# A nanobody against a Vibrionaceae MmcQ-like protein

A phenylalanine set between two prolines, with a glycine close by, marked one loop of the target, an MmcQ-like protein from Vibrionaceae. The binder was a nanobody of 122 residues. All structures were predicted, and every effect on binding was a computed judgement of the modelled interface, with nothing measured.

Target sequence: MNNLQLAKFLDTFVSAESGYPFGPEALVYKVKGKMFAILAMREGREYVTLKVVPEDGEVLTSQFNDITPGYHTNKRHWITIYYPGDVEDGLIEDLCERSYELVVKKLPKSQQATLGV

Starting nanobody: QVQLVESGGGLVQAGGSLRLSCAASGRTPSILNMGWFRQAPGKERDIVAAIWLDDGYTYYADSVKGRFTISRDNAKNTVYLQMNSLKPEDTAVYYCNAFYYSENDSDIDDSWGQGTQVTVSS

Computed backbone of the complex, before any changes:
């Protein structure tokens, strides 16, 4: 996995919009104005920061060397995944989908309806 | 939900200095990033500098590197932009921006200040 590959995957998400609100080094994905993924690089390693259920974040950070509590973000509700590393591409993609779903579930129901959920 | 108040703008001659301040207020669990954007007449709003409030990591636009310095006072939820060696092309309205967690939520929202005018005369 790299940031270019993951960005192409995230671009397929319904109503996903991307931009650089922190400057060109951090690509941010939003759905209906809420962030669900942050793609960046730190110290030569590419990463994605994703929203999680806190209990899942505790399990993931304990099971994988390359999953940490969210870099720059809330440590209970966000995780950071560094790649390439011990996390397979399929799991990274699944965690991106879970982050998007967590954000969508908290939107007003009228906005959820526009997303087909 | 977070209110941003900019100060420190004004008129200055080329080669001079200004220091902008942006204070964040309101009930917030944490602010994760603050930054400065600028917009000249007829131009798009562009990022100038930003700082992550957890570790102080900074970003600068190429046009301001070596001249501008962003800094923080986390105790006051305030960031500063020290602008040195000012040029006429730095003339713009400067906006403060902050990213923060929604009250009682893990979602990330943002707020903008009203802006402060910086004018650099030749």
């Amino acid at each position: 996995m790299n940031n270019l590959q993951l960005a192409k995957f995230l671009d397929t998400f319904v109503s996903a919009e991307s931009g650089y609100p922190f400057g060109p080094e951090a690509l941010v994905y939003k759905v209906k104005g809420k962030m669900f993924a942050i793609l960046a690089m730190r110290e030569g390693r590419e990463y994605v920061t994703l929203k999680v259920v806190p209990e899942d974040g505790e399990v993931l950070t304990s099971q994988f060397n390359d999953i940490t509590p969210g870099y720059h973000t809330n440590k209970r509700h966000w995780i950071t995944i560094y790649y390439p590393g011990d996390v397979e591409d399929g799991l990274i993609e699944d965690l991106c989908e879970r982050s998007y779903e967590l954000v969508v579930k908290k939107l007003p129901k009228s906005q959820q309806a526009t997303l087909g959920v | 939900q977070v209110q941003l108040v900019e100060s420190g703008g004004g008129l200055v001659q080329a080669g001079g200095s200004l220091r902008l301040s942006c204070a964040a207020s309101g009930r917030t669990p944490s602010i994760l990033n603050m930054g400065w954007f600028r917009q000249a007449p007829g131009k798009e709003r562009d990022i100038v500098a930003a700082i992550w409030l957890d570790d102080g990591y900074t970003y600068y636009a190429d046009s301001v590197k070596g001249r501008f310095t962003i800094s923080r006072d986390n105790a006051k939820n305030t960031v500063y932009l020290q602008m040195n060696s000012l040029k006429p092309e730095d003339t713009a309205v400067y906006y403060c921006n902050a990213f923060y967690y929604s009250e009682n939520d893990s979602d990330i929202d943002d707020s903008w200040g009203q802006g402060t005018q910086v004018t650099v005369s030749s």

Numbering ran sequentially along each chain, without an antibody scheme. That phenylalanine, target F22, lay against the binder's N33, I47, W52 and F99. The binder's CDR2 also met target H72 and E25, while its CDR3 reached target M35, W78, K34 and K51. Each round made one substitution in the current lead, the best design up to that point.

## The CDR2 edge and the nonpolar patch

Round 1 changed D to H at position 55, in CDR2, and the design scored about level with the start. The aspartate had only grazed target Y71 and H72. In a shifted pose, the histidine lay against target R42 and Y71 and hydrogen-bonded to the latter. However, binder W52 lost its packing on target F22 and H72, and binder D54 its hydrogen bond to H72. Gains and losses apparently cancelled, and the lead was unchanged.

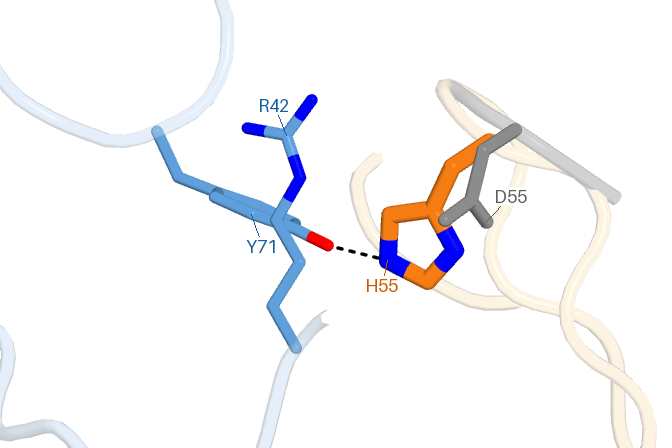
D to H at position 55 near target R42 and Y71, with the old binder laid onto the new pose, the old side chain gray, the new one orange and target residues blue. In every panel, a dashed line is a polar contact in that particular model; some don't hold up in repeat predictions, and the text doesn't count them.

Round 2 changed I to L at position 108, in CDR3, and the modelled interaction got much weaker. The isoleucine had rested on M35 and W78, both in strands of the target. With leucine, the prediction could not place the binder reliably. These side chains are isomers that branch at different carbons, so shape may have mattered, but there were no dependable contacts to show how.

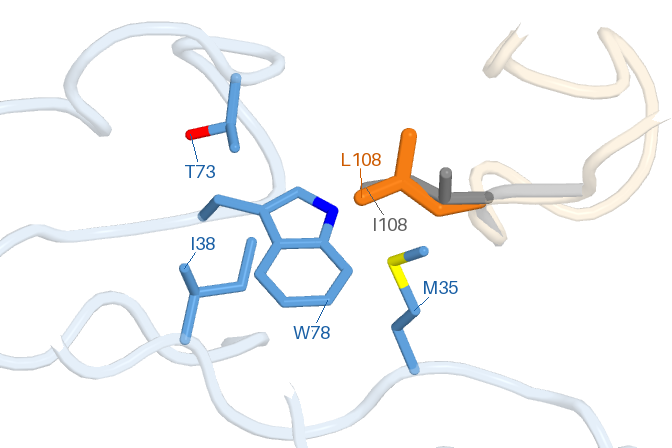
I to L at position 108, with target M35, I38, T73 and W78.

In round 3, I to M at position 108 made no appreciable difference to predicted binding. Methionine kept the packing on target M35 and W78 and also reached target T73. Its flexible, unbranched chain could probably adapt to the surface that isoleucine had fitted. The extra contact brought no advantage, and isoleucine stayed.

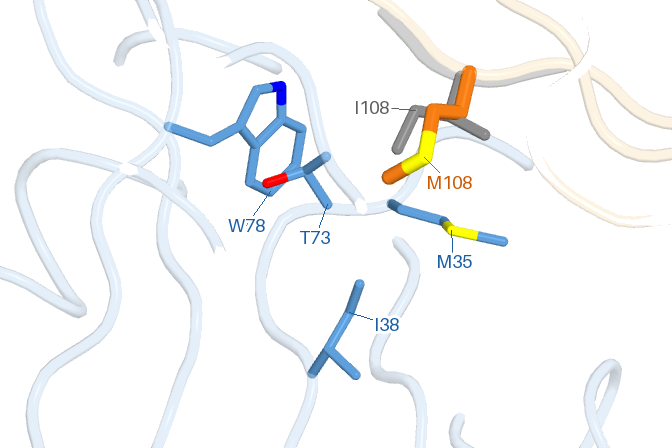
I to M at position 108, with target M35, I38, T73 and W78.

Round 4 tried D to Q at position 55, which was expected to hurt. Like aspartate, glutamine only skimmed target Y71 and H72, and the neighbouring binder D54 no longer packed on H72. The longer amide may have unsettled the loop without offering the compensating contacts that histidine had made.

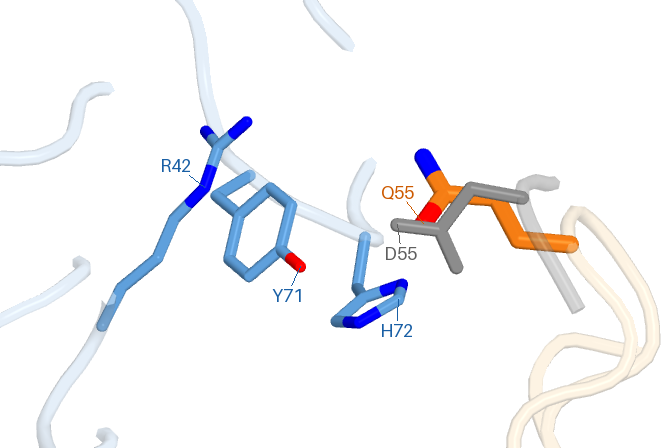
D to Q at position 55, with target R42, Y71 and H72.

With F to V at position 99, round 5 scored below the lead. This CDR3 phenylalanine had spanned target P21, F22 and M35. Valine still touched F22 and M35 but no longer reached P21, and the pose moved. A broad aromatic face stacks well against a proline ring, and the small side chain was probably a poor replacement for it.

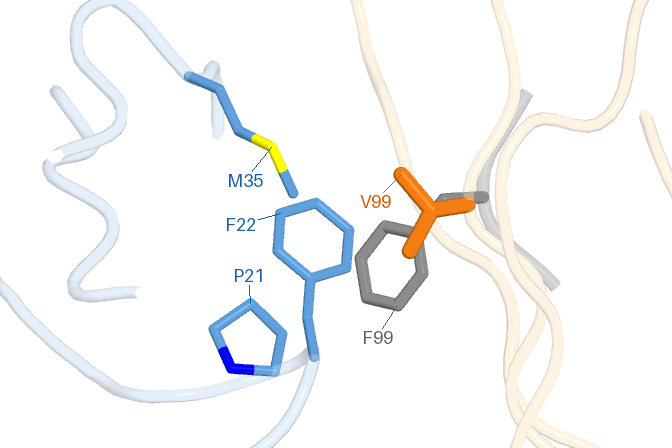
F to V at position 99, with target P21, F22 and M35.

Round 6 made D to R at position 55, and the modelled interaction got weaker. In place of aspartate's glancing contact with target Y71 and H72, arginine put a positive charge near target R42. Repulsion between the like charges was the likely cost. The starting design remained the current lead.

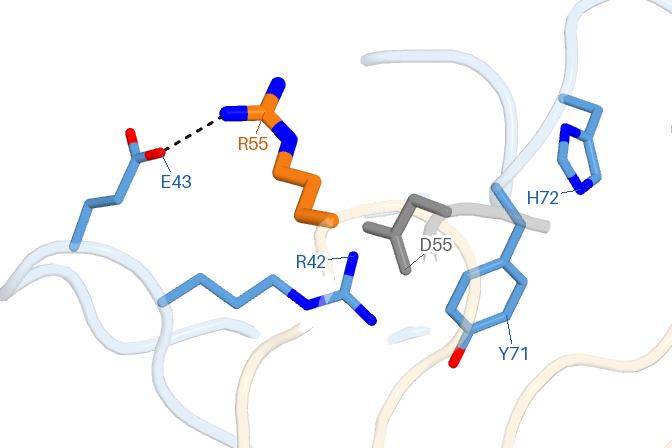
D to R at position 55, with target R42, E43, Y71 and H72.

## CDR3 and the surface from the lysines to F22

In round 7, N to D at position 104 was expected to help. The asparagine, in CDR3, had made no consistent contact with the target. Aspartate formed a salt bridge with K106, on a target helix, and its backbone hydrogen-bonded to target H77. The substitution added a negative charge with almost no change in size, which plausibly drew the loop toward the lysine. This design became the current lead.

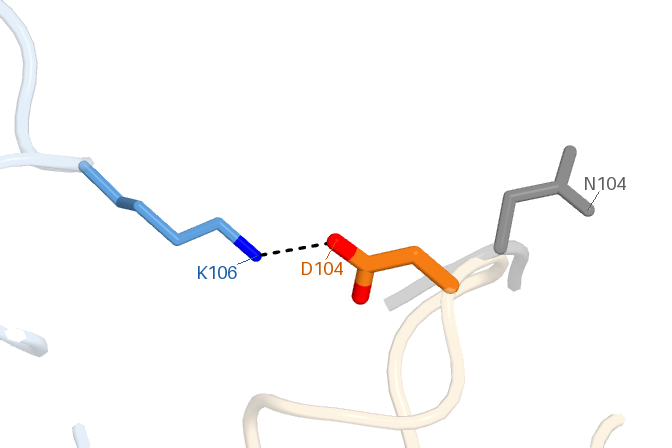
N to D at position 104, with target K106.

Round 8 changed D to K at position 107, also in CDR3, and scored far below the new lead. The aspartate had formed salt bridges with target K51 and K106, whereas the lysine merely brushed target G33. The losses spread along the loop: binder D104 gave up its links to target H77 and K106, and binder S106 its hydrogen bond to K106. A positive charge facing the target's lysines had probably pushed this stretch out of place.

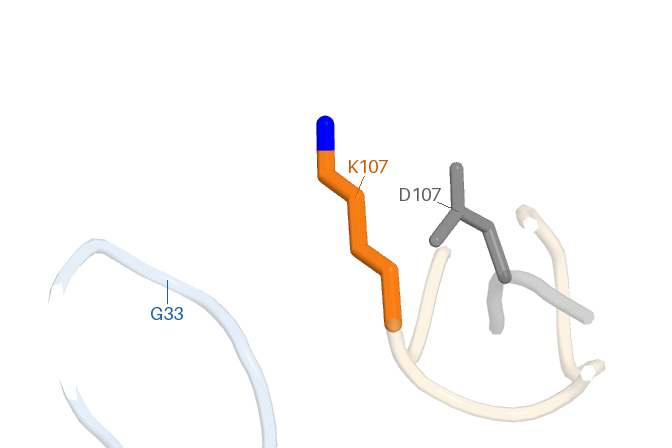
D to K at position 107 near target G33, with the old binder laid onto the new pose.

Round 9 substituted F to L at position 99, and the modelled interaction got far weaker. Like valine, leucine kept target F22 and M35 but lost P21. The pose shifted, taking binder W52 off target F22 and binder Y101 off target N74. New contacts, including a salt bridge from binder D55 to target R42, did not compensate. Leucine is larger than valine yet fared no better, suggesting that the flat ring mattered beyond simple bulk.

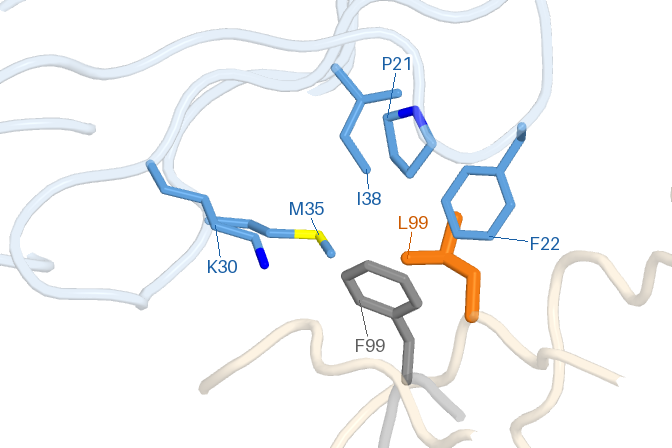
F to L at position 99, with target P21, F22, K30, M35 and I38.

In round 10, S to G at position 106 made the modelled interaction much stronger. This CDR3 serine had packed on target H77 and hydrogen-bonded to target K106. Glycine gave up both and kept only the backbone hydrogen bond to target W78. Elsewhere, binder L32 came to rest on target T73, and binder D55 gained hydrogen bonds to target Y71 and H72. The binder's F37 and I47 lost their packing on target P21 and F22, respectively, and its D54 lost a hydrogen bond to target H72.

Glycine needs little room and can adopt backbone angles that other residues resist, so it may have let CDR3 settle and the rest of the binder adjust. The design became the current lead, carrying both D104 and G106.

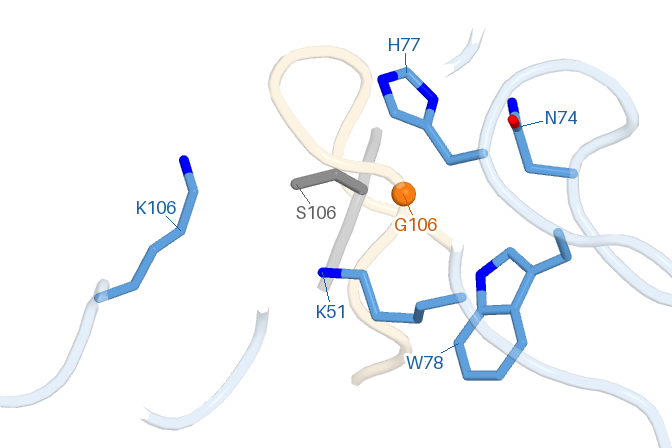
S to G at position 106, with target K51, N74, H77, W78 and K106.

Round 11 applied F to L at position 99 to this new lead, and it was expected to hurt severely. Leucine again touched target F22 and M35 while missing P21. Some older contacts returned, including binder F37 on target P21, but binder D55 lost its hydrogen bonds to target Y71 and H72. The same result in two backgrounds strengthened the case for the aromatic ring.

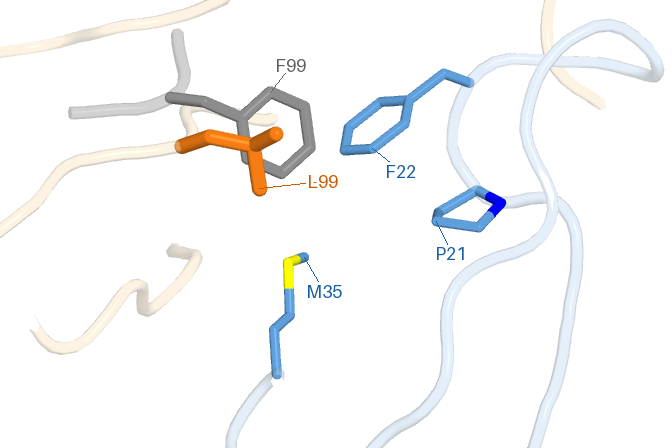
F to L at position 99, with target P21, F22 and M35.

Round 12, I to H at position 108, scored far below the lead. Histidine kept target M35 and W78 and added T73, just as methionine had. However, binder F99 came off target P21, binder D54 stopped packing on target H72, and binder D105 stopped packing on target K106. A rigid, polar ring probably sat badly on this patch and disturbed the surrounding fit. Together with the leucine result, this suggested that the position needed both nonpolar character and a compatible shape.

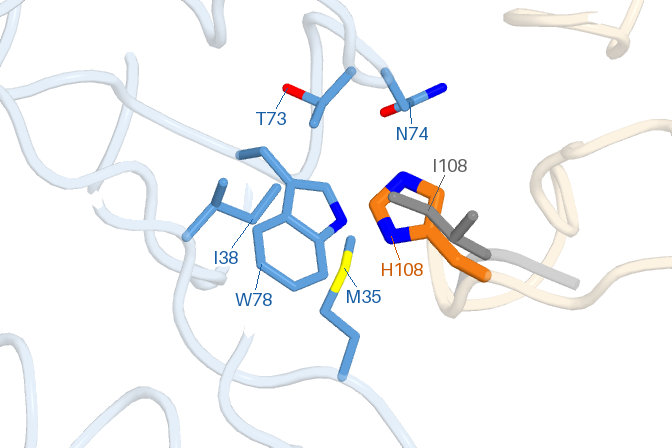
I to H at position 108, with target M35, I38, T73, N74 and W78.

Round 13 changed D to T at position 107, leaving the modelled interaction about as strong as before. In this lead, the aspartate's salt bridge was with target K51, and threonine replaced it with a hydrogen bond to the same residue. A neutral polar partner thus seemed sufficient where a positive one had been costly. The lead kept its aspartate.

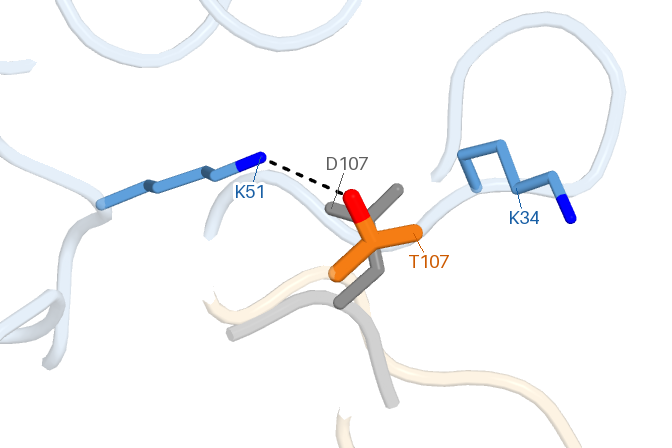
D to T at position 107, with target K34 and K51.

## Around the target loop from Y71 to H77

In round 14, Y to N at position 57, in CDR2, weakened the modelled interaction. The tyrosine had hydrogen-bonded to target E25 and packed on both E25 and H72, linking separate target loops. Asparagine made only faint contact with target Y71. Binder D55 also lost its hydrogen bond to target H72, and binder L32 left target T73. The short amide apparently lacked the reach and surface of a hydroxyl-tipped ring.

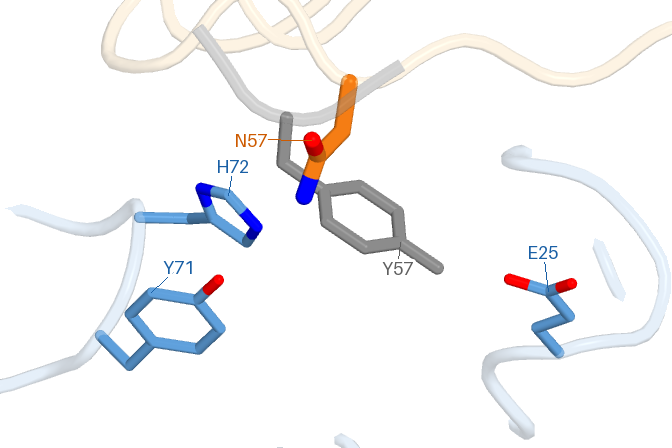
Y to N at position 57, with target E25, Y71 and H72.

Round 15 made Y to N at position 101, in CDR3, and was expected neither to help nor to hurt. Asparagine packed on target N74 as the tyrosine had, although binder D104 lost its backbone hydrogen bond to target H77. Unlike at position 57, the smaller residue could keep the existing contact, which probably explained the tolerance. The lead did not change.

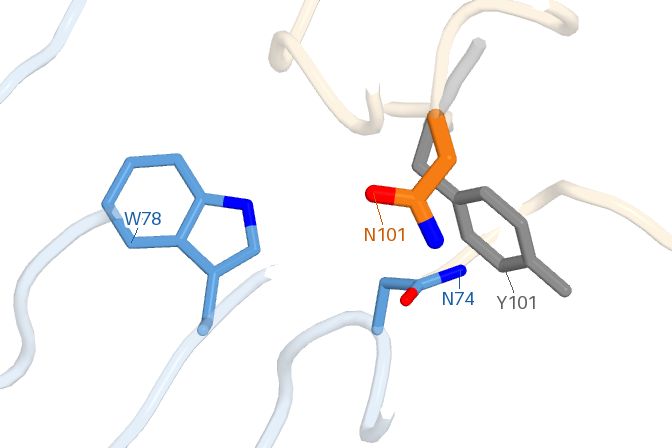
Y to N at position 101, with target N74 and W78.

With W to Q at position 52, in CDR2, round 16 scored far below the lead. The tryptophan had packed between target F22 and H72 and hydrogen-bonded to H72. Glutamine kept only the packing on H72. Binder D54 regained a hydrogen bond to that histidine, but binder D55 lost its bonds to target Y71 and H72, and binder Y57 came off H72. The large indole had probably both bridged the target's rings and supported the rest of CDR2.

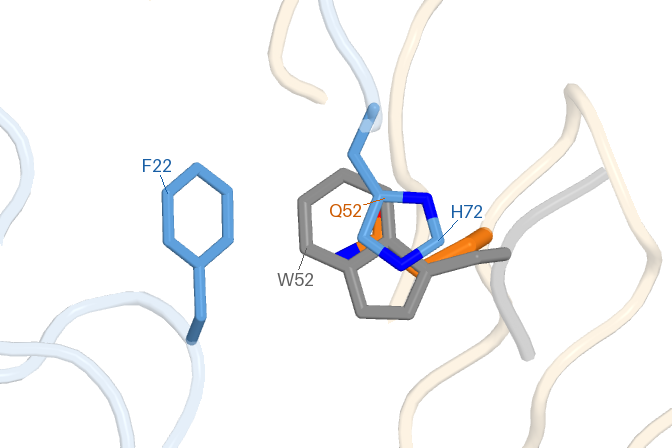
W to Q at position 52, with target F22 and H72.

Round 17 changed D to P at position 104, and the modelled interaction got weaker. In this lead, the aspartate's only steady contact was its backbone hydrogen bond to target H77, as binder D105 now held the salt bridge to target K106. Proline kept that hydrogen bond, so the contacts did not explain the decline. A stiffer backbone or the loss of negative charge might have contributed.

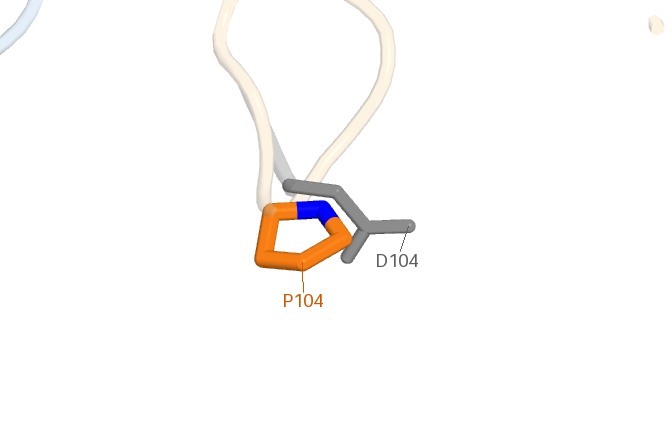
D to P at position 104, with no target residue close enough to be drawn.

## The interface as a whole

The best design was the lead from round 10, combining N to D at position 104 with S to G at position 106. It scored far above the start, and its interface was predicted with confidence.

Final nanobody: QVQLVESGGGLVQAGGSLRLSCAASGRTPSILNMGWFRQAPGKERDIVAAIWLDDGYTYYADSVKGRFTISRDNAKNTVYLQMNSLKPEDTAVYYCNAFYYSEDDGDIDDSWGQGTQVTVSS

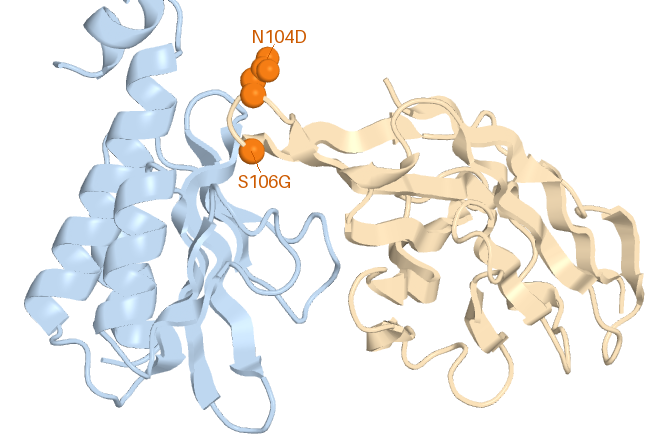
The whole final complex, with the target pale blue, the binder pale orange and the side chains that differ from the start as orange spheres.

The predictions favored aromatic side chains at three binder positions: F99 across target P21, F22 and M35, W52 between target F22 and H72, and Y57 reaching target E25 and H72. Each smaller replacement was expected to hurt. Against target M35 and W78, binder position 108 suited isoleucine or methionine, while leucine and histidine were strongly disfavored. Binder position 101 was more forgiving and accepted asparagine.

In CDR3, the predictions favored aspartate over asparagine or proline at binder position 104, glycine at 106 with its backbone bonded to target W78, and aspartate or threonine at 107 facing target K51. At binder position 55, aspartate and histidine scored alike and glutamine lower. The charges to avoid were positive ones at binder position 107, near the target's lysines, and at position 55, beside target R42.